The target is ribonuclease VapC from the Patescibacteria group.

Target sequence: MNGEGKRNAEVMIVDTDVLVQILRGRNETKSFLQSLNEDIKVSRLTVLEIIKGVRSKTELHKVKKQLNSLAGEVVEIDEEISFLASEIFERFYHSYGIGIIDSFIAATALLTDERLVTLNRKHFQFINGLTLVVPKS

Starting binder: SVEAPARRIVDLFRDTLDEASLDRFFDLARRVLERIASGSATRREDASANVLRLTAQLLGPELARRYEEIRAEVERAR

Predicted complex (target, then binder):
Amino acid sequence: MNGEGKRNAEVMIVDTDVLVQILRGRNETKSFLQSLNEDIKVSRLTVLEIIKGVRSKTELHKVKKQLNSLAGEVVEIDEEISFLASEIFERFYHSYGIGIIDSFIAATALLTDERLVTLNRKHFQFINGLTLVVPKS
Amino acid sequence: SVEAPARRIVDLFRDTLDEASLDRFFDLARRVLERIASGSATRREDASANVLRLTAQLLGPELARRYEEIRAEVERAR
């Protein structure tokens, strides 16, 4: 029963906070993503945020292998993503305090027509047109 | 499909798009079209060029015409 409704998996963009939980061994978050049966994409900026938290080159190699096994694709920043992220930041920074990285992640999800999985609905909920999936904890 | 991304961009900007943002949008469109014409576009740019075209169309006939003028200019310069 549980597997039949998920044979036609879609692709989703996964936010940094979700990946950090999985890399730290949170089984609930990992199980939630697995239950969606969707391929995972991450922004290049999410990869860099995770690398920033790593303490050594040995740990870096391990984390990169874990990311490669989790994510089917890393989405690079190009001019289209840069344009849309800039517009998002200009429109929402003073009203809602959106961060620069979050603006780029939102732009990536909008341009790839994919859902954004995040633990922090409040960071994105004011962006019309962005489809959010929030893991339940 | 290109319809959903274009509609999301239009929905995001419909009430707040100003002349400076439009200028940046069309500057981007020109650069993407030039890279496609020269064969230097990335696969994502090739796949998403129609997103920009449909976005201009959904924003209105004036902006759709402006997009097509740029496309024609780029084609003539090849």

The structures and binding effects described here all come from computation, and none has been measured.

## Trial 1: positions 11, 12 and 13

The binder takes proline in place of Asp11, isoleucine in place of Leu12 and leucine in place of Phe13, around the end of helix 1. Predicted affinity rises over the start, making this the incumbent.

Position 12 moves its packing from target Phe92 to Ile88. Leu13 lies against target Phe83 and Glu87, where phenylalanine met Leu84, Glu87 and Arg91, while position 11 has no lasting contact either way. Binder Ile9 picks up target Leu111 and binder Asp15 pairs with target Arg91, though the binder's Thr16 and Ser21 lose hydrogen bonds. The hydrophobic side chains may fit better, but no single swap can take the credit.

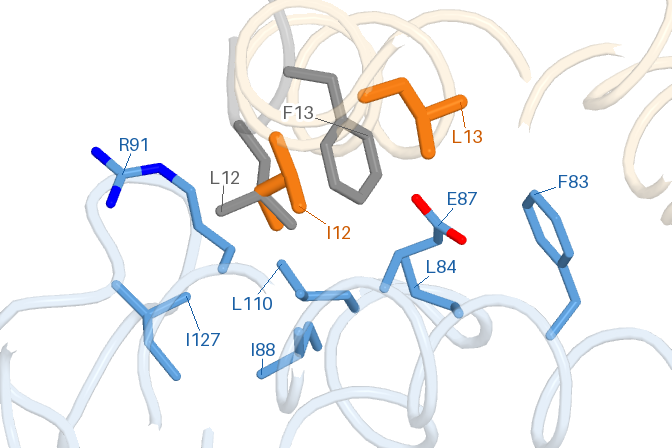
Isoleucine in place of Leu12 and leucine in place of Phe13, old side chains gray and new orange, with target residues including Phe83, Glu87 and Ile88 in blue. In every panel, a dashed line is a polar contact in that particular model; a bond that most other predictions lack is treated as absent in the text.

## Trial 2: positions 5 and 8

Helix 1 receives alanine in place of Pro5 and lysine in place of Arg8. The modelled interface improves, and both swaps are carried forward.

Lys8 keeps the salt bridge to target Asp113 and the packing against Leu110 and Gly129, giving up arginine's hydrogen bonds to Thr131 and the Gly129 backbone. Ala5 only grazes Asp113, on which proline rested, and the backbone of binder Ser1 gains a hydrogen bond to that aspartate. Alanine may suit the helix better, though its effect is not isolated.

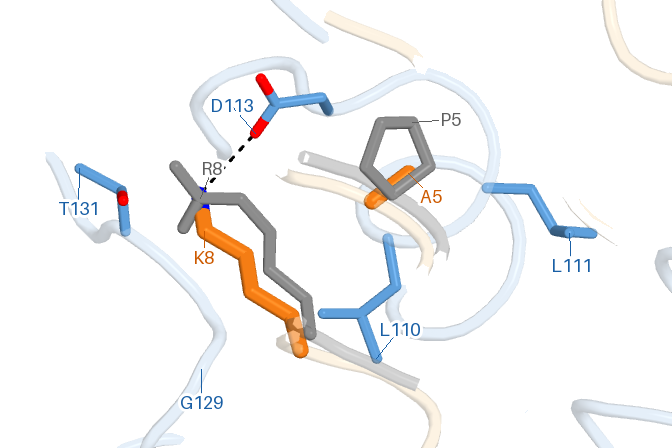
Lysine in place of Arg8 and alanine in place of Pro5, with target Leu110, Asp113 and Gly129.

## Trial 3: positions 8 and 45

With aspartate in place of Lys8 and, in helix 3, alanine in place of Glu45, predicted affinity falls sharply. The incumbent stays.

Asp8 puts a negative charge beside target Asp113, where lysine made a salt bridge. Ala45 removes a like-charge approach to target Glu79, which ought to be harmless, so the charge reversal is the likelier culprit.

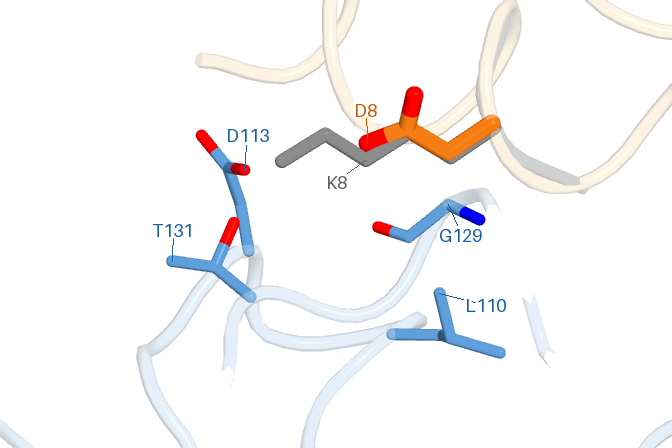
Aspartate in place of Lys8, with target Leu110, Asp113 and Gly129.

## Trial 4: positions 1, 13, 15 and 44

This trial puts alanine in place of Ser1, arginine in place of Leu13, tyrosine in place of Asp15 and serine in place of Arg44. The variant is far inferior by the score and is dropped.

It cannot be placed reliably on the target, so only the old contacts guide us. In the incumbent, Arg44 reaches from helix 3 to form salt bridges with target Asp78 and Glu80, which serine cannot do. The loop contacts of binder Leu13 and Asp15 are also at stake, so the blame may be shared.

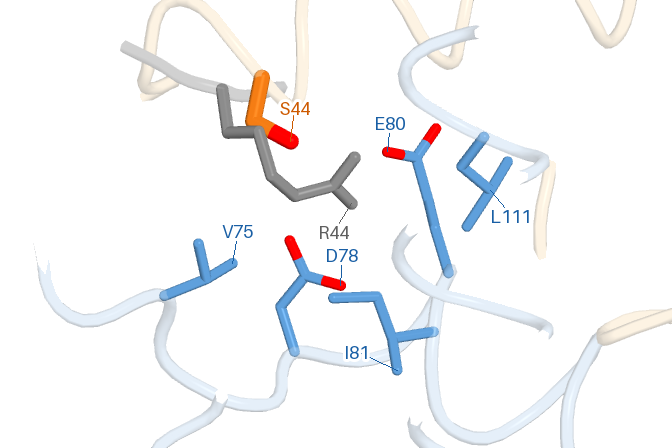
Serine in place of Arg44, with the variant laid onto the incumbent's pose beside target Asp78, Glu80 and Ile81.

## Trial 5: position 48

Leucine in place of Ser48, alone in helix 3, is expected to hurt binding badly. The incumbent stands.

Serine's hydrogen bond to target Glu80 gives way to packing against Glu80 and Leu111. That glutamate also loses its salt bridge with binder Arg44 and now has binder Glu45 nearby. In this setting, a bulky nonpolar neighbor may leave its charge poorly accommodated.

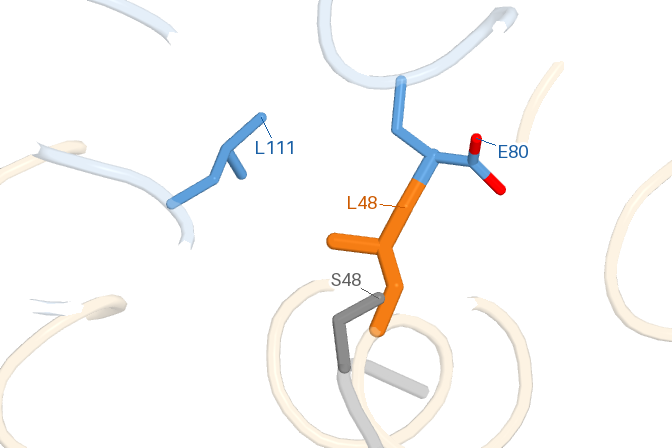
Leucine in place of Ser48, with target Glu80 and Leu111.

## Trial 6: positions 1, 4, 28 and 44

Next come tyrosine in place of Ser1, glutamate in place of Ala4, phenylalanine in place of Leu28 and glutamine in place of Arg44. The modelled interface deteriorates severely, and none is kept.

No trustworthy pose emerges. Gln44 lacks the charge that paired with target Asp78 and Glu80, Glu4 could repel target Asp113, and Phe28 might crowd helix 2 against target Phe83. These possibilities cannot be separated.

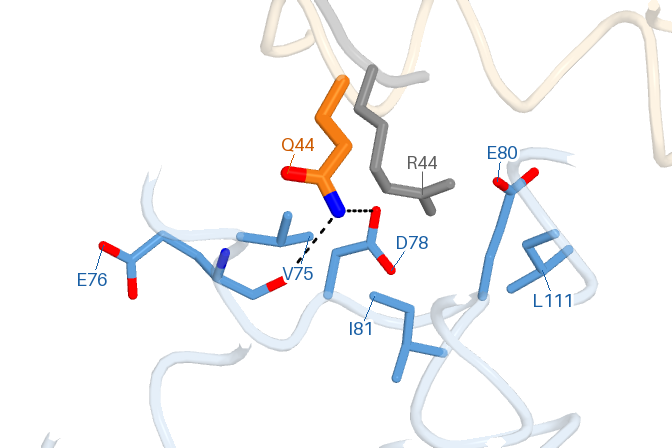
Glutamine in place of Arg44, with target Asp78, Glu80 and Ile81.

## Trial 7: positions 16, 21 and 35

The swaps are asparagine in place of Thr16, lysine in place of Ser21 and serine in place of Arg35. Predicted affinity falls, so the incumbent remains.

On helix 2, Lys21 turns a glancing contact into salt bridges with target Glu87 and Glu90, but Ser35 abandons the bridge to target Glu79. In the loop, Asn16 loses threonine's hydrogen bond to target Glu87 and its packing against Arg91. The losses apparently outweigh the gains.

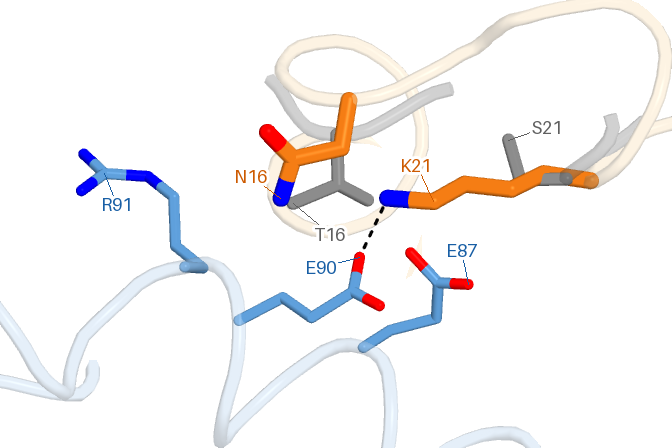
Lysine in place of Ser21 and asparagine in place of Thr16, with target Glu87, Glu90 and Arg91.

## Trial 8: positions 8, 13, 17 and 28

Here we have threonine in place of Lys8, lysine in place of Leu13, serine in place of Leu17 and threonine in place of Leu28. By the score this is greatly inferior, and it is set aside.

The binder's placement is too uncertain to read new contacts. It gives up the charge facing target Asp113 and the leucines at 13 and 28 that lay against target Phe83, plausibly weakening both charge pairing and hydrophobic burial.

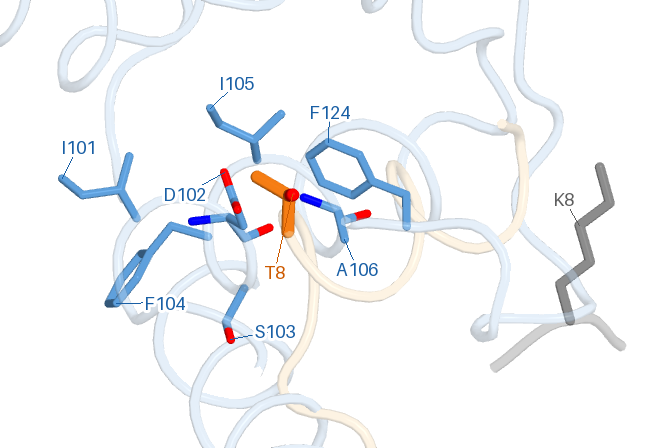
Threonine in place of Lys8, with the variant laid onto the incumbent's pose and target Ile101, Asp102 and Phe104 among the residues drawn.

## Trial 9: positions 8, 25 and 44

Methionine in place of Lys8, histidine in place of Phe25 and serine in place of Arg44 bring a steep fall in predicted affinity. The incumbent holds.

The model settles on no dependable arrangement. Losing positive partners for target Asp113, Asp78 and Glu80 could explain this, as could a more polar ring where binder Phe25 met target Phe83.

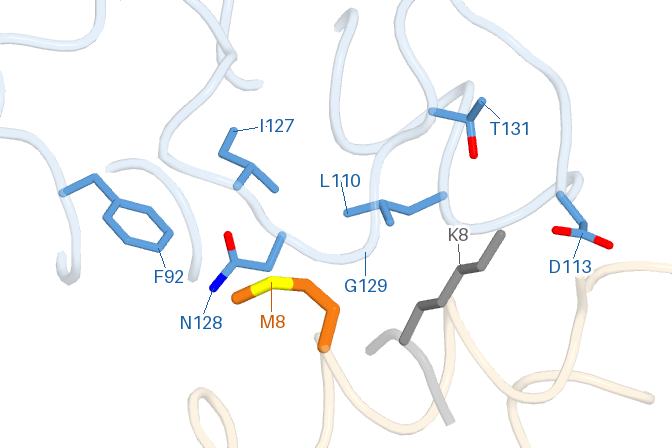
Methionine in place of Lys8, with target Leu110, Asp113 and Gly129.

## Trial 10: positions 13, 28, 35 and 44

The binder gets tryptophan in place of Leu13, phenylalanine in place of Leu28, histidine in place of Arg35 and methionine in place of Arg44. Together they are expected to hurt greatly and are discarded.

With the pose unresolved, the cause is conjectural. The arginines formed salt bridges with target Asp78, Glu79 and Glu80, and larger aromatics may not fit where the leucines met target Phe83.

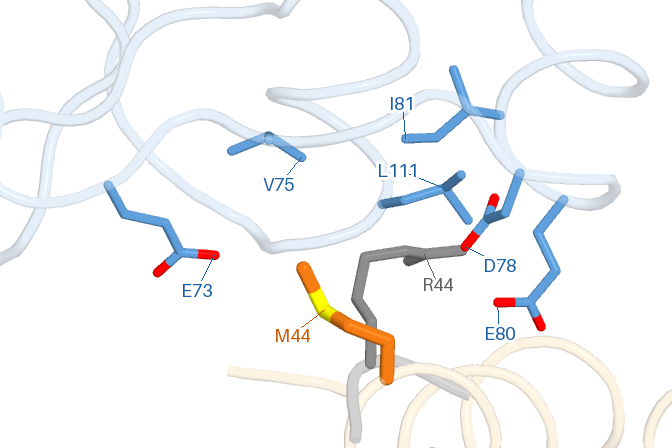
Methionine in place of Arg44, with the variant laid onto the incumbent's pose near target Asp78, Glu80 and Ile81.

## Trial 11: position 12

With valine in place of Ile12, the modelled interface deteriorates, and isoleucine is retained.

Valine still touches target Glu87 and Ile88 but no longer reaches Arg91. Both side chains are beta-branched and hydrophobic, so isoleucine's extra carbon probably fills useful space against the target helix.

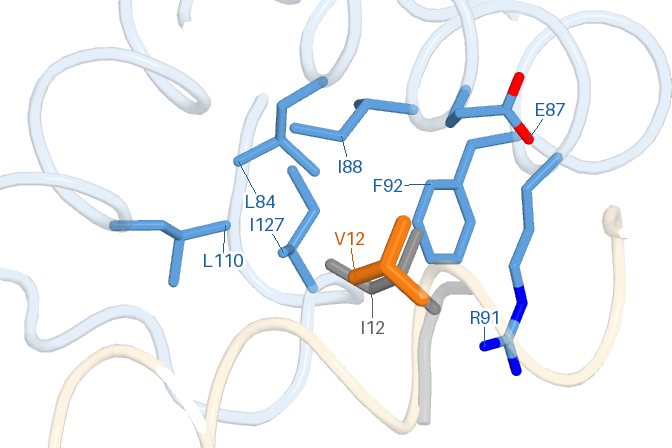
Valine in place of Ile12, with target Glu87, Ile88 and Arg91.

## Trial 12: positions 12, 13, 31 and 45

This variant carries leucine in place of Ile12, valine in place of Leu13, tryptophan in place of Arg31 and glutamine in place of Glu45. Predicted affinity falls a long way, leaving the incumbent unchanged.

No reliable complex is available to inspect. Trp31 cannot reproduce arginine's salt bridge to target Glu79, and reshaping binder positions 12 and 13 may disturb packing around target Phe83, Glu87 and Ile88.

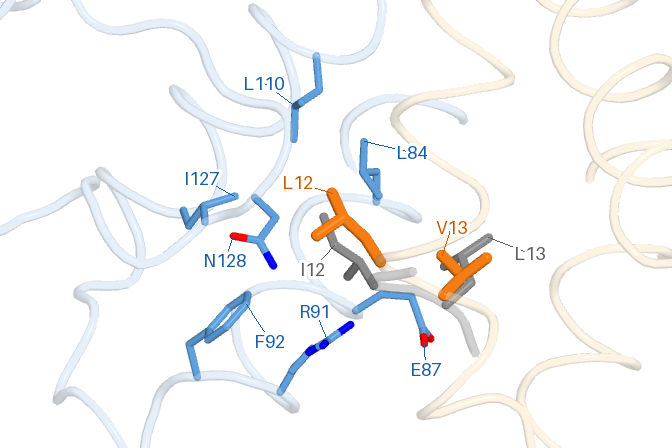
Leucine in place of Ile12 and valine in place of Leu13, with target Leu84, Glu87 and Arg91.

## Trial 13: position 68

Aspartate in place of Glu68, in helix 4, leaves predicted affinity about level and is not adopted.

Neither side chain makes lasting contact with the target, and the charge is conserved, so little effect seems reasonable.

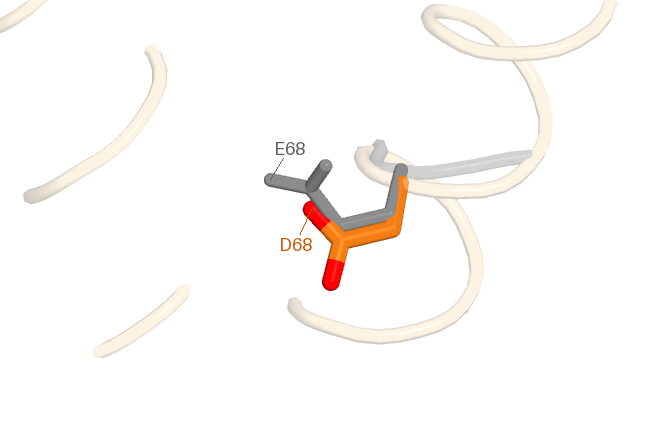
Aspartate in place of Glu68, with no target residue near enough to draw.

## Trial 14: positions 4 and 48

The trial combines glycine in place of Ala4 with aspartate in place of Ser48. It roughly ties by the score, and the incumbent stays.

Position 4 still just brushes target Asp113. Asp48 trades serine's hydrogen bond for packing against target Glu80, bringing its charge near both that residue and Asp78. Binder Arg44 loses its bridge to target Glu80 and its contact with Ile81. Although binder Ser1 gains a hydrogen bond to target Asp113, the contacts do not readily explain the tie.

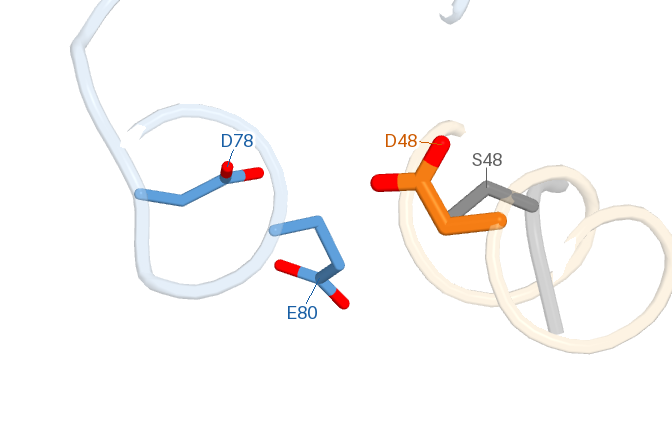
Aspartate in place of Ser48, with target Asp78 and Glu80.

## Trial 15: positions 16, 17, 44 and 45

Now we have serine in place of Thr16, threonine in place of Leu17, isoleucine in place of Arg44 and aspartate in place of Glu45. The modelled interface deteriorates sharply, and the swaps are dropped.

Ile44 touches target Asp78 but makes none of arginine's salt bridges, Asp45 sits near the like charge of target Glu80, and both loop residues let go of the target. New bridges from binder Arg35 and Arg43 to target Glu80 and Glu73, respectively, apparently cannot compensate.

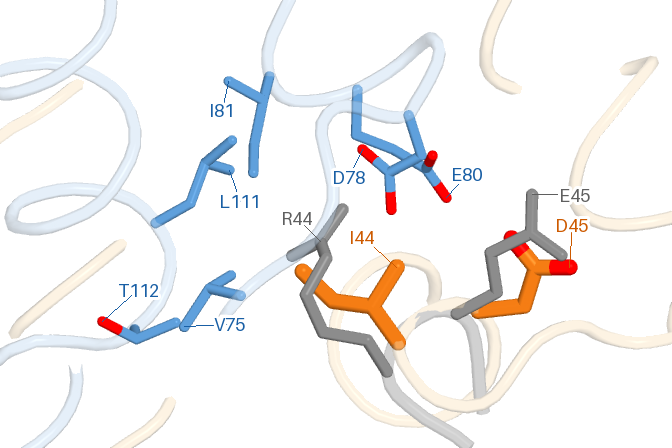
Isoleucine in place of Arg44 and aspartate in place of Glu45, with target Asp78, Glu80 and Ile81.

## Trial 16: position 49

Valine in place of Ala49, alone in helix 3, is expected to help binding. This becomes the incumbent.

Neither residue steadily touches the target, so the contacts do not explain the gain. Valine might improve packing within the binder.

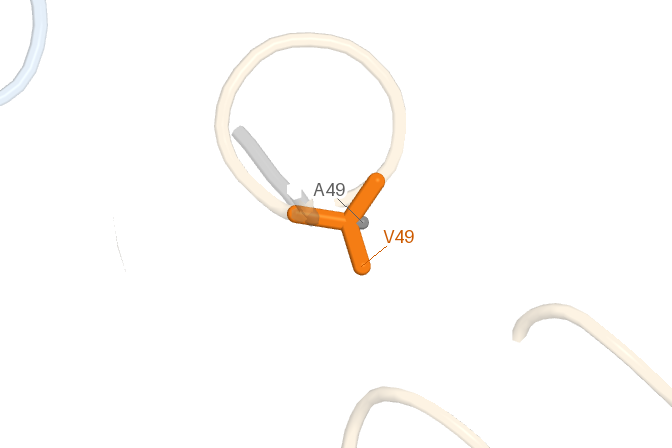
Valine in place of Ala49, with no target residue near enough to draw.

## Trial 17: positions 14, 43, 47 and 48

The loop takes proline in place of Arg14, and helix 3 takes lysine in place of Arg43, isoleucine in place of Ala47 and leucine in place of Ser48. Predicted affinity rises, and all are kept.

The pose shifts, engaging previously idle positions. Lys43 hydrogen-bonds to the backbone of target Thr112, Ile47 rests on target Leu111, and Pro14 grazes target Glu87. Leu48 exchanges serine's hydrogen bond for packing against target Glu80 and Phe83. The backbone of binder Pro11 gains a hydrogen bond to target Arg91, while some contacts near the binder's N-terminus are lost.

Leu48 alone was strongly disfavored in trial 5. Reaching target Phe83 in the shifted pose may make it acceptable, though its own contribution is unknown.

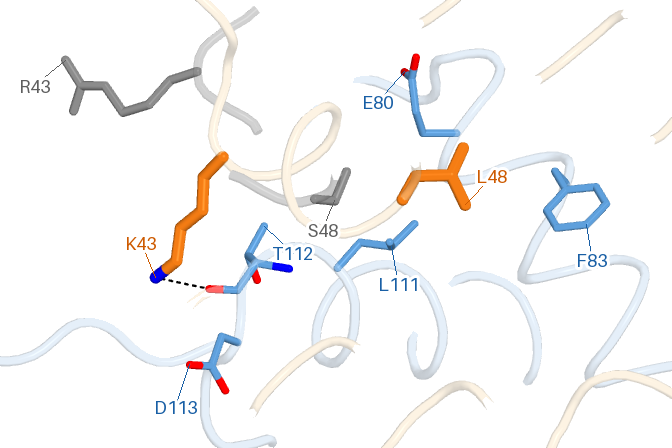
Leucine in place of Ser48 and lysine in place of Arg43, with the old binder laid onto the new pose beside target Glu80, Phe83 and Thr112.

## What the predictions favor

The best design comes from trial 17, retains the swaps of trials 1, 2 and 16, and is far superior to the start by the score, with a confidently modelled interface.

Final binder: SVEAAARKIVPILPDTLDEASLDRFFDLARRVLERIASGSATKREDILVNVLRLTAQLLGPELARRYEEIRAEVERAR

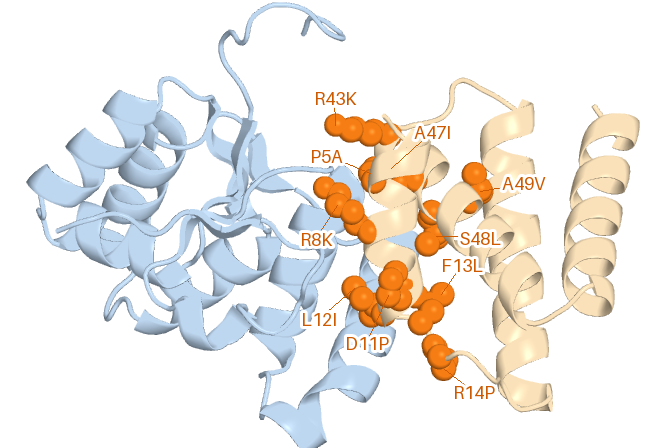
The final complex, target pale blue and binder pale orange, with side chains that differ from the start as orange spheres.

The predictions favor positive side chains facing the target's acids: binder Lys8 at Asp113, Arg31 at Glu79, Arg35 at Glu79 and Glu80, and Arg44 at Asp78. They also favor aliphatic side chains over its hydrophobic surface: binder Ile9 on Leu84 and Leu110, Ile12 on Ile88, Ile47 on Leu111, and leucines 13, 28, 48 and 52 around Phe83. Binder Val49 appears to help indirectly.

They disfavor shortening Ile12 to valine and introducing Leu48 on its own. Every variant that removes the positive charge at binder position 8, 31, 35 or 44 also fares worse, though always alongside other swaps, so the safer course is to keep those charges.